Mutations in a nanobody modelled against a PqqD family protein

The starting design was a nanobody (VHH) that lay with its CDR3 loop along a strand of the target, a PqqD family protein from Bacillota. All structures and binding outcomes here were computed, and experiments might show something different.

Target sequence: MKKNNNVISENYLERKPARPEGISWSADENGIVTLDIENTGAFNRIAQKLLKKPKVTHIHLDEIGSFVWPLLDGEKNIIELGKEVEKHFGEKANPLYERLAKYFQILDSYHFVEWK

Starting design: DVQLVESGGGLVQPGGSLRLSCAYSGSTDLIDVIDWYRQAPGKERELVAGIVLRPSLKADSTNYADSVKGRFTISRDSAKNTVYLQMNSLKPEDTAVYYCNANVFLPGLTIEYWGQGTQVTVSS

This is the structural model for those sequences.
Amino acid sequence: MKKNNNVISENYLERKPARPEGISWSADENGIVTLDIENTGAFNRIAQKLLKKPKVTHIHLDEIGSFVWPLLDGEKNIIELGKEVEKHFGEKANPLYERLAKYFQILDSYHFVEWK
Amino acid sequence: DVQLVESGGGLVQPGGSLRLSCAYSGSTDLIDVIDWYRQAPGKERELVAGIVLRPSLKADSTNYADSVKGRFTISRDSAKNTVYLQMNSLKPEDTAVYYCNANVFLPGLTIEYWGQGTQVTVSS
Repeated sequence: MKKNNNVISENYLERKPARPEGISWSADENGIVTLDIENTGAFNRIAQKLLKKPKVTHIHLDEIGSFVWPLLDGEKNIIELGKEVEKHFGEKANPLYERLAKYFQILDSYHFVEWK
Repeated sequence: DVQLVESGGGLVQPGGSLRLSCAYSGSTDLIDVIDWYRQAPGKERELVAGIVLRPSLKADSTNYADSVKGRFTISRDSAKNTVYLQMNSLKPEDTAVYYCNANVFLPGLTIEYWGQGTQVTVSS
């Protein structure tokens, strides 16, 4: 047995996430955010050259993720973002920093976030 | 990243059959559900059939819209990374663009992918 995969790095929470310029997004009347990502894979590049319309990937964020997304300005770190989430959602956000770290880890793995 | 490519559409007489294919590629081991949708001119896009790709999801392995139940069958060949929609006893009202749709369920978000669609026309 090897790793402590429940430990959040202290340095990770000090990182400052920002929304990438190339990601379109919208919020519905309930504040739920959808990200619209153009497909950029090798197959899609070939299809684009053959005059096929690019496919768009839709990312539907949950309630807390939707609240956080507009706050990503490259100025606030994850600790500061967590304070805003806790202020707005209270106990519903628990376990707060585990959820936020996972949220950003997933966004990062898909290149939906930049780091300042 | 996931890409979906539909094929198998065409023109067919009423009562005929077609088999649609949805080839999926990229990060395919993450796909939880593949659905077929269709959209006829001037109508809303509607769910036709769906299949669960991951056994850890505690849902029915397949589901169908009432309008196609008994006539359409969704299936998969995981070795070929392809989901099929077998359409039998086709009717003129089945005429539509058919879209493959994939969903990845992650903590805090759902990633939804669409194909470009394939036209099915049922006409004498």

Numbering runs sequentially along each chain, not by an antibody scheme. Residues belong to the binder unless marked as the target's.

In CDR3, G108, T110 and E112 made backbone-to-backbone hydrogen bonds with target D62, H60 and H58, respectively, as paired strands do. The side chains between them supplied the packing: L109 against target I59, L61 and I106, and I111 against target I59 and Y110. L106 and P107 rested on the target helix carrying I106, Y113 lay on target T57, and framework residues L4 and Q116 reached target K55.

Trial 1. I111M replaced the CDR3 isoleucine that touched target I59 and Y110. The variant's predicted affinity, set against the starting design, came out about even. Methionine kept both contacts and also reached target F112, but the longer reach brought no evident gain, and the starting design remained the current lead.

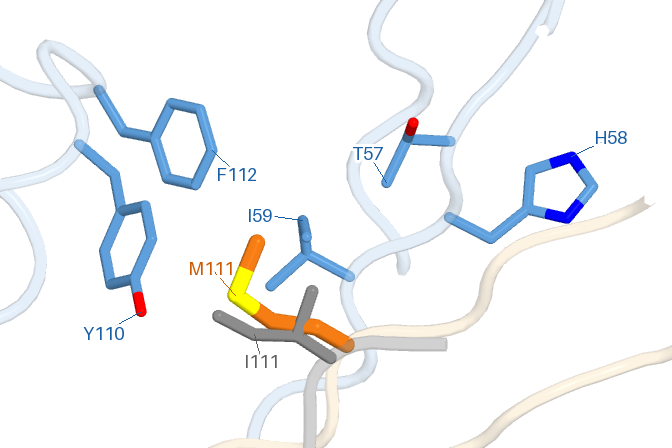
I111M beside target I59, Y110 and F112, with the old side chain in gray, the new one in orange and target residues in blue. In every panel, a dashed line is a polar contact in that particular model; the discussion ignores those that don't recur across predictions.

Trial 2. S56Y, L106F and Y113M were made together. S56 in CDR2 had no lasting target contact, L106 touched target I106 and Y110, and Y113 touched target T57. Predicted affinity after these mutations improved, and the variant became the current lead. Y56 made no lasting contact either, F106 kept only target I106, and M113 settled against target P54 and Y110. The binder shifted, so that I111 gained target V56, while E112 lost its hydrogen bond to target H60 and formed new ones with target T57. Flexible methionine may have allowed a better seating along the strand, but no single mutation could be credited.

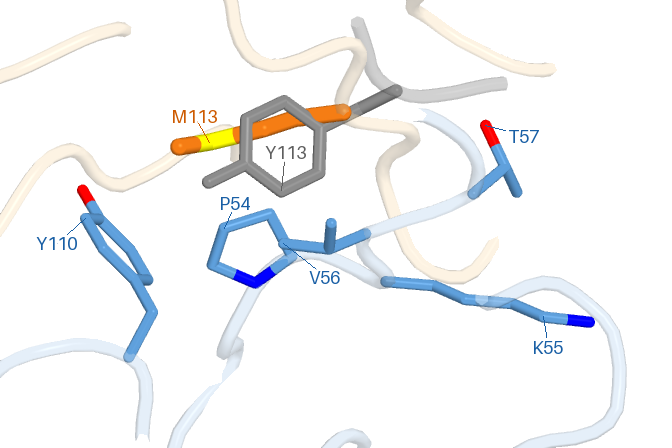
Y113M with target P54, V56, T57 and Y110.

Trial 3. F106Y, I111F and E112D all fell in CDR3. F106 had touched target I106, I111 had sat among target V56, I59 and Y110, and E112 had hydrogen-bonded to target T57 and H58. Against the current lead, the set was predicted to give a far poorer binder, and it was dropped. The variant could not be placed reliably, so its contacts were unknown. A rigid ring may have crowded position 111, or the shorter aspartate may have fallen short of its partners.

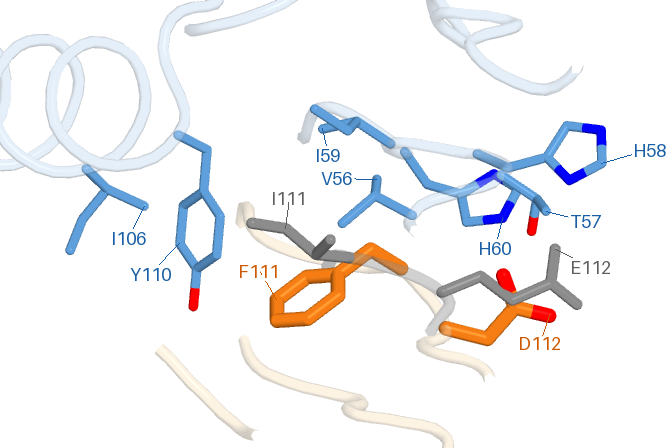
E112D and I111F, overlaid on the earlier design's pose, with target T57, H58, I59 and Y110.

Trial 4. This trial combined P107E, L109W and T110N. P107 had rested on target K102, L109 had lain among target I59, L61, I106 and L107, and T110 had paired with the backbone of target H60. The variant's computed affinity came out far behind that of the current lead. No dependable binding mode emerged. Tryptophan may have been too large for the space between the target's strand and helix, and losing proline may have loosened the loop.

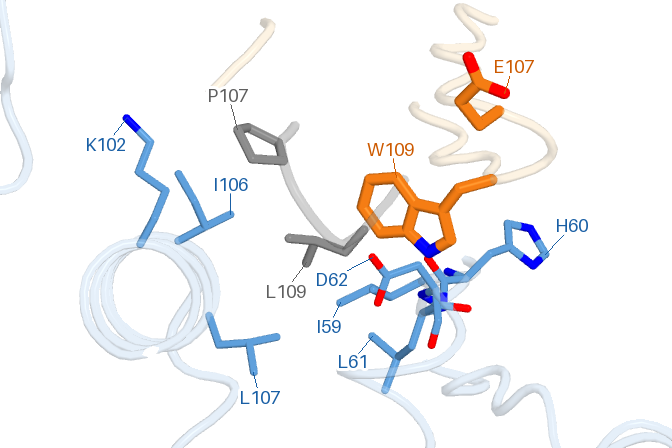
L109W and P107E, overlaid on the earlier design's pose, with target I59, L61, K102 and I106.

Trial 5. F106L, P107A and I111R altered the residues lying on target I106, on target K102, and among target V56, I59 and Y110, respectively. Predicted affinity after these mutations was sharply reduced, and the binder's position became uncertain. Putting a charged arginine into a hydrophobic patch was a plausible cause, though it was not separated from the other two changes.

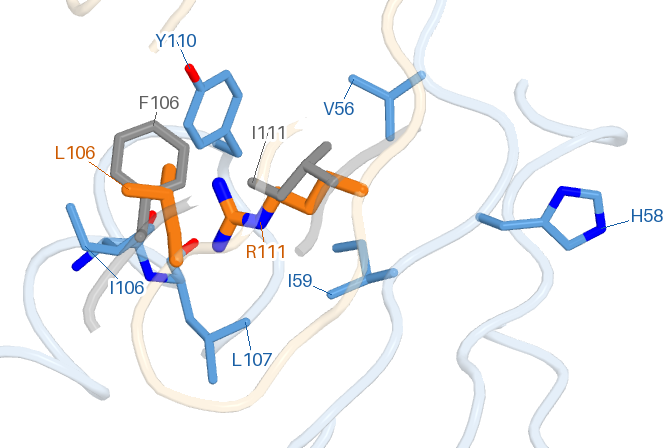
I111R and F106L, overlaid on the earlier design's pose, with target V56, I59, I106 and Y110.

Trial 6. T110E was paired with M113L. T110 had bonded through its backbone to target H60, and M113 had touched target P54 and Y110. The pair was predicted to leave a much poorer binder than the current lead. No contacts could be trusted. Threonine's branched side chain favors an extended strand, which glutamate may have supported less well, and leucine may have lacked methionine's reach.

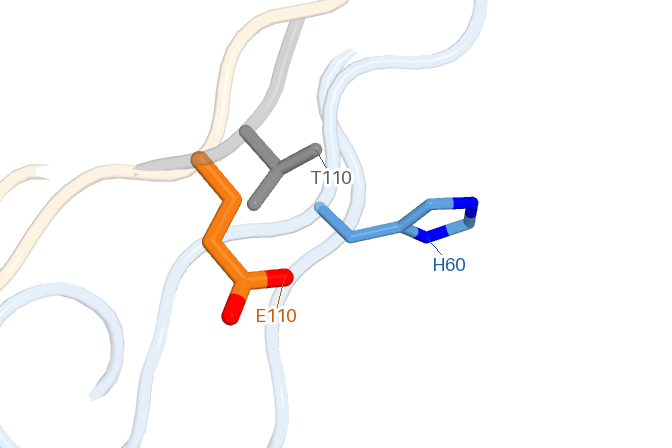
T110E beside target H60.

Trial 7. L109M changed only the leucine lying among target I59, L61, I106 and L107. The variant's modelled affinity, set against the current lead, came out ahead, and the mutation was carried forward. M109 kept all of these neighbors and added target Y103 on the helix. A longer, unbranched side chain probably reached further into this hydrophobic space without the bulk of the tryptophan in trial 4.

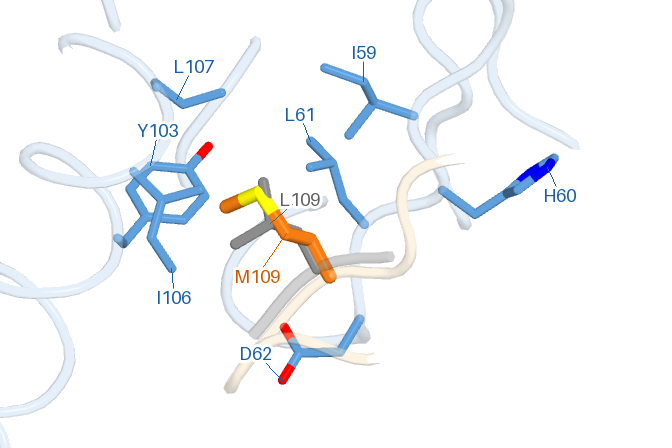
L109M among target I59, L61, Y103, I106 and L107.

Trial 8. I111M was made on the current lead, in which the isoleucine touched target V56, I59 and Y110. Computed affinity after the mutation was greatly reduced, and it was not kept. The variant had no reliable placement. Since the same mutation had been about neutral in trial 1, its effect appeared to depend on the rest of the binder, in a way the contacts did not explain.

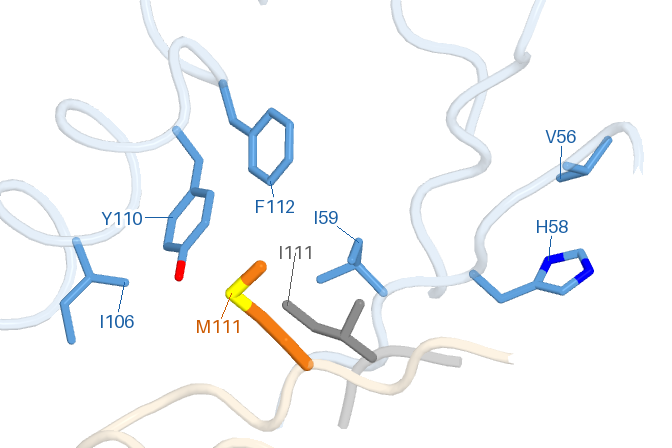
I111M with target V56, I59, Y110 and F112.

Trial 9. D29Y was combined with I111M. D29 in CDR1 had no persistent target contact, and I111 still touched target V56, I59 and Y110. The pair was predicted to make a better binder, and this variant became the current lead. M111 kept the isoleucine's partners, F106 gained target Y110, and M113 gained target V56. Only D29Y distinguished this variant from that of trial 8, so it accounted for the recovery with M111 present. Yet Y29 held no persistent target contact either. An indirect effect on the loops was possible, and whether M111 itself helped stayed open.

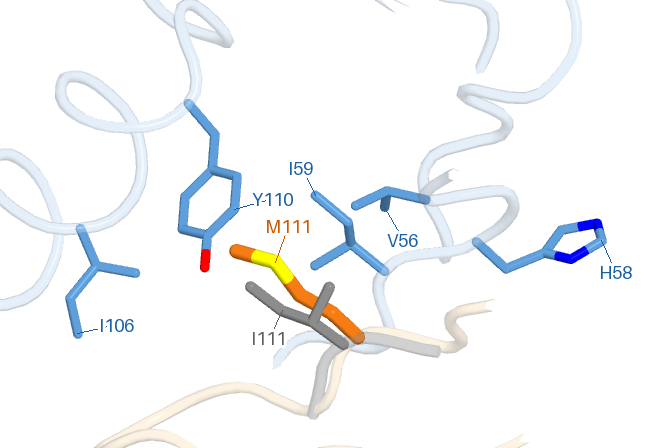
I111M with target V56, I59, I106 and Y110.

Trial 10. F106V put a small branched side chain in place of the ring that lay on target I106 and Y110. The variant's predicted affinity fell far behind that of the current lead, and no clear arrangement of the complex was found. Valine was probably too short to cover these two residues on successive turns of the helix.

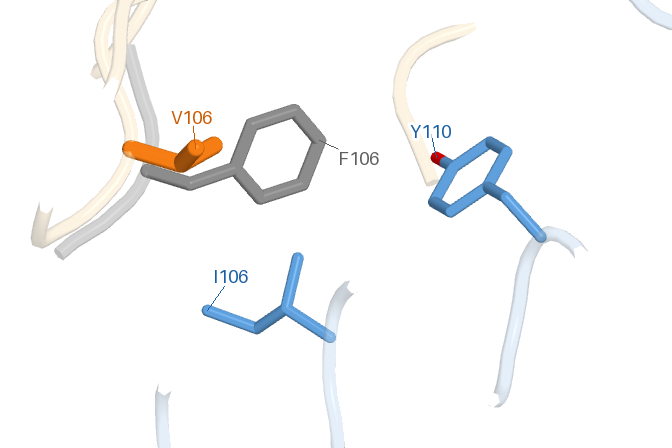
F106V, overlaid on the earlier design's pose, with target I106 and Y110.

Trial 11. G108N and T110Q changed residues whose backbones paired with target D62 and H60. Expected affinity after the two mutations was much lower, and the variant's contacts could not be established. Backbone bonds depend on local conformation, so the loop may have needed a bend that glycine adopts easily, or threonine's preference for a strand.

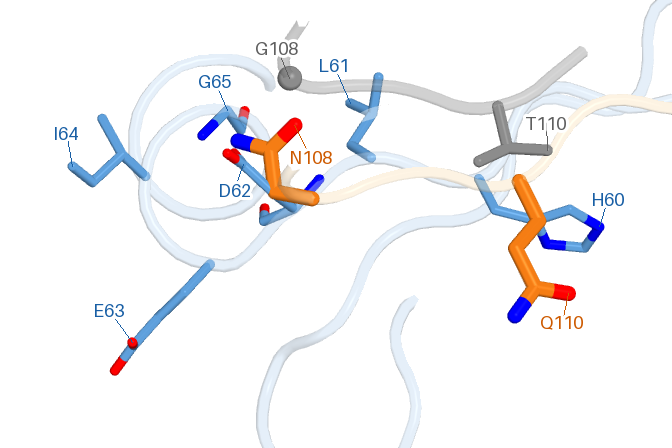
T110Q and G108N, overlaid on the earlier design's pose, with target H60, L61 and D62.

Trial 12. F106W, G108T and T110A came together. F106 had covered target I106 and Y110, while G108 and T110 had made the backbone bonds to target D62 and H60. Against the current lead, the result was predicted to be a far weaker binder, with no trustworthy placement. The larger ring may have fitted the helix poorly, or the other two changes may have disturbed the strand pairing.

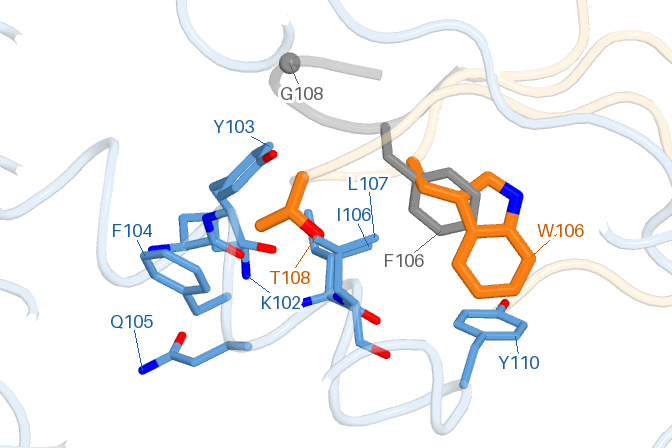
F106W and G108T, overlaid on the earlier design's pose, with target K102, Y103, I106 and Y110.

Trial 13. G108D alone replaced the glycine paired with target D62. The variant's computed affinity came out far behind the current lead's, and its binding mode was unresolved. Repulsion from the acidic target D62 may have contributed. However, the variants with neutral asparagine or threonine here had also fared badly, alongside other mutations, so a need for glycine's small size or backbone freedom fitted all three more simply.

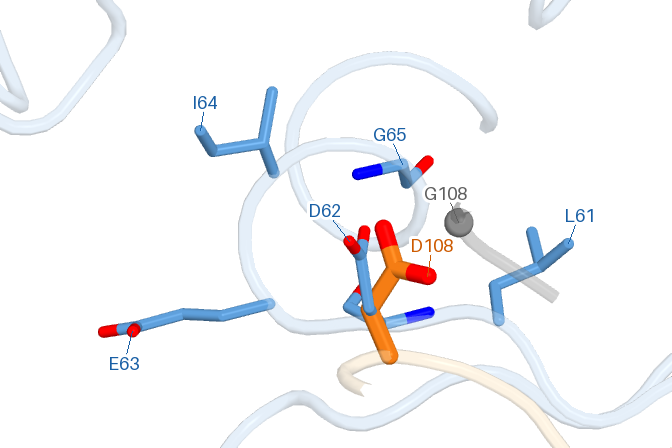
G108D, overlaid on the earlier design's pose, with target L61, D62 and E63.

Trial 14. M113Y restored the starting residue where methionine touched target P54, V56 and Y110. Predicted affinity after the reversion dropped steeply, leaving no dependable view of the interface. Tyrosine had been accommodated in the starting design, where it lay on target T57, so its ring probably conflicted with the shifted seating adopted since trial 2.

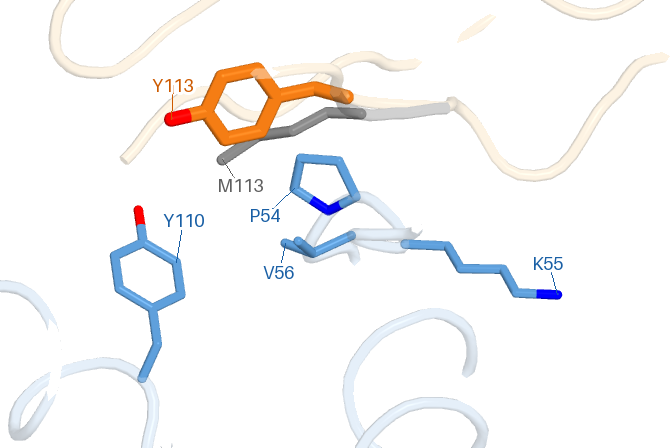
M113Y, overlaid on the earlier design's pose, with target P54, V56 and Y110.

Trial 15. F106I and M111I placed isoleucine at two packing positions. F106 had touched target I106 and Y110, and M111 had touched target V56, I59 and Y110. The pair was predicted to leave a much poorer binder than the current lead, and the variant could not be positioned with confidence. Isoleucine had served at 111 in earlier leads, so suspicion fell more on F106I, which resembled the valine of trial 10, although it was not tested alone.

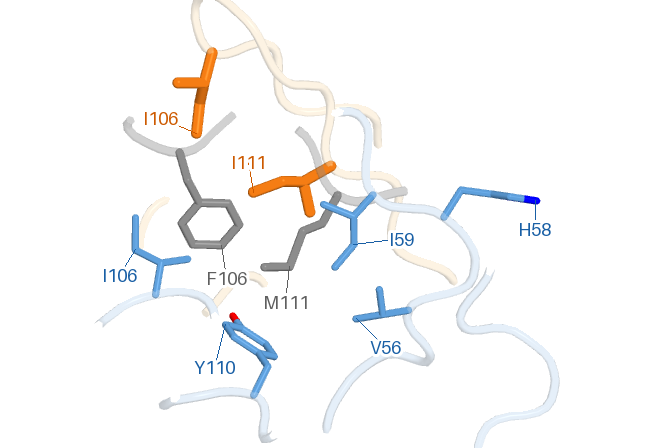
M111I and F106I, overlaid on the earlier design's pose, with target V56, I59, I106 and Y110.

Trial 16. E112R reversed the charge of a residue that paired with the backbone of target T57 and H58 and made further hydrogen bonds to both. The variant's modelled affinity, set against the current lead, came out far behind. No reliable complex was obtained. Glutamate's side chain accepts hydrogen bonds, whereas arginine's is longer and donates them, so it probably could not serve the same partners.

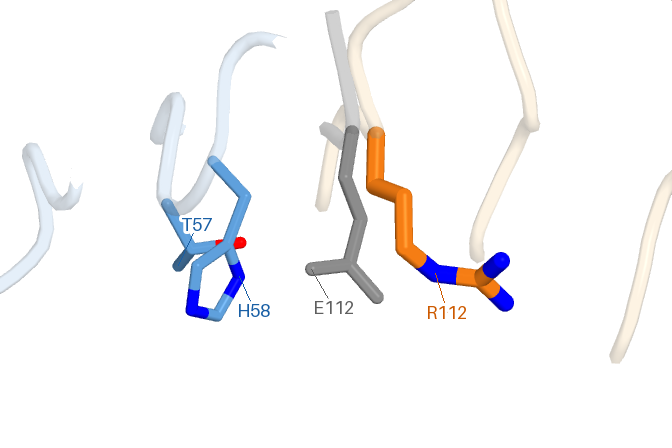
E112R, overlaid on the earlier design's pose, with target T57 and H58.

The best design overall was that of trial 9, which carried D29Y, S56Y, L106F, L109M, I111M and Y113M. It was predicted to bind far better than the starting design, and its interface was modelled with confidence.

Final design: DVQLVESGGGLVQPGGSLRLSCAYSGSTYLIDVIDWYRQAPGKERELVAGIVLRPYLKADSTNYADSVKGRFTISRDSAKNTVYLQMNSLKPEDTAVYYCNANVFFPGMTMEMWGQGTQVTVSS

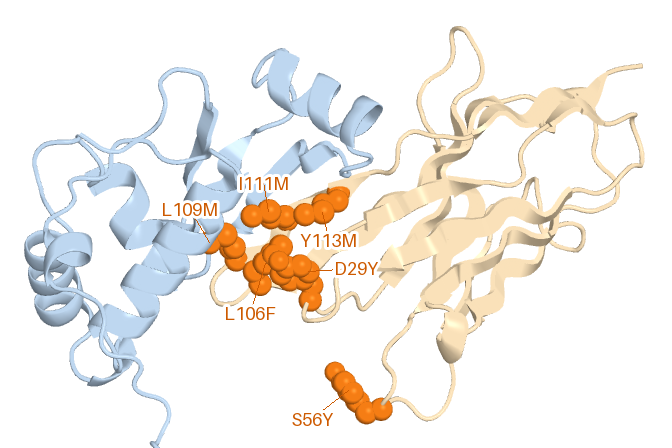
The whole final complex, with the target in pale blue, the binder in pale orange and side chains that differ from the start as orange spheres.

For this target, the predictions favored a CDR3 that paired with the target's strand, with G108, T110, E112 and the adjoining framework residue W114 bonding to the target backbone from D62 back to K55. Glycine was preferred at 108, and glutamate at 112 for its apparent fit to target T57 and H58. Threonine was the safest choice at 110, although it was only ever changed alongside other residues. The framework added a salt bridge from D1 to target K53, packing of L4 against target P54, and hydrogen bonds from G115 and Q116 to target Q48.

Beside that pairing, the predictions favored hydrophobic side chains bridging the target's strand and helix. Methionine at 109, reaching target Y103, was the clearest single gain at the interface. Phenylalanine suited 106, over target I106 and Y110, with P107 retained next to it, and methionine suited 113, against target P54, V56 and Y110. Position 111 took isoleucine or methionine, but in the later designs methionine was favored only together with Y29.

The clearest things to avoid, by these predictions, were a small branched residue at 106, aspartate at 108, arginine at 112 and a return to tyrosine at 113 once the binder had shifted. Large rings at 109 or 111 and a charge at 111 also looked unfavorable, on the weaker evidence of combined mutations.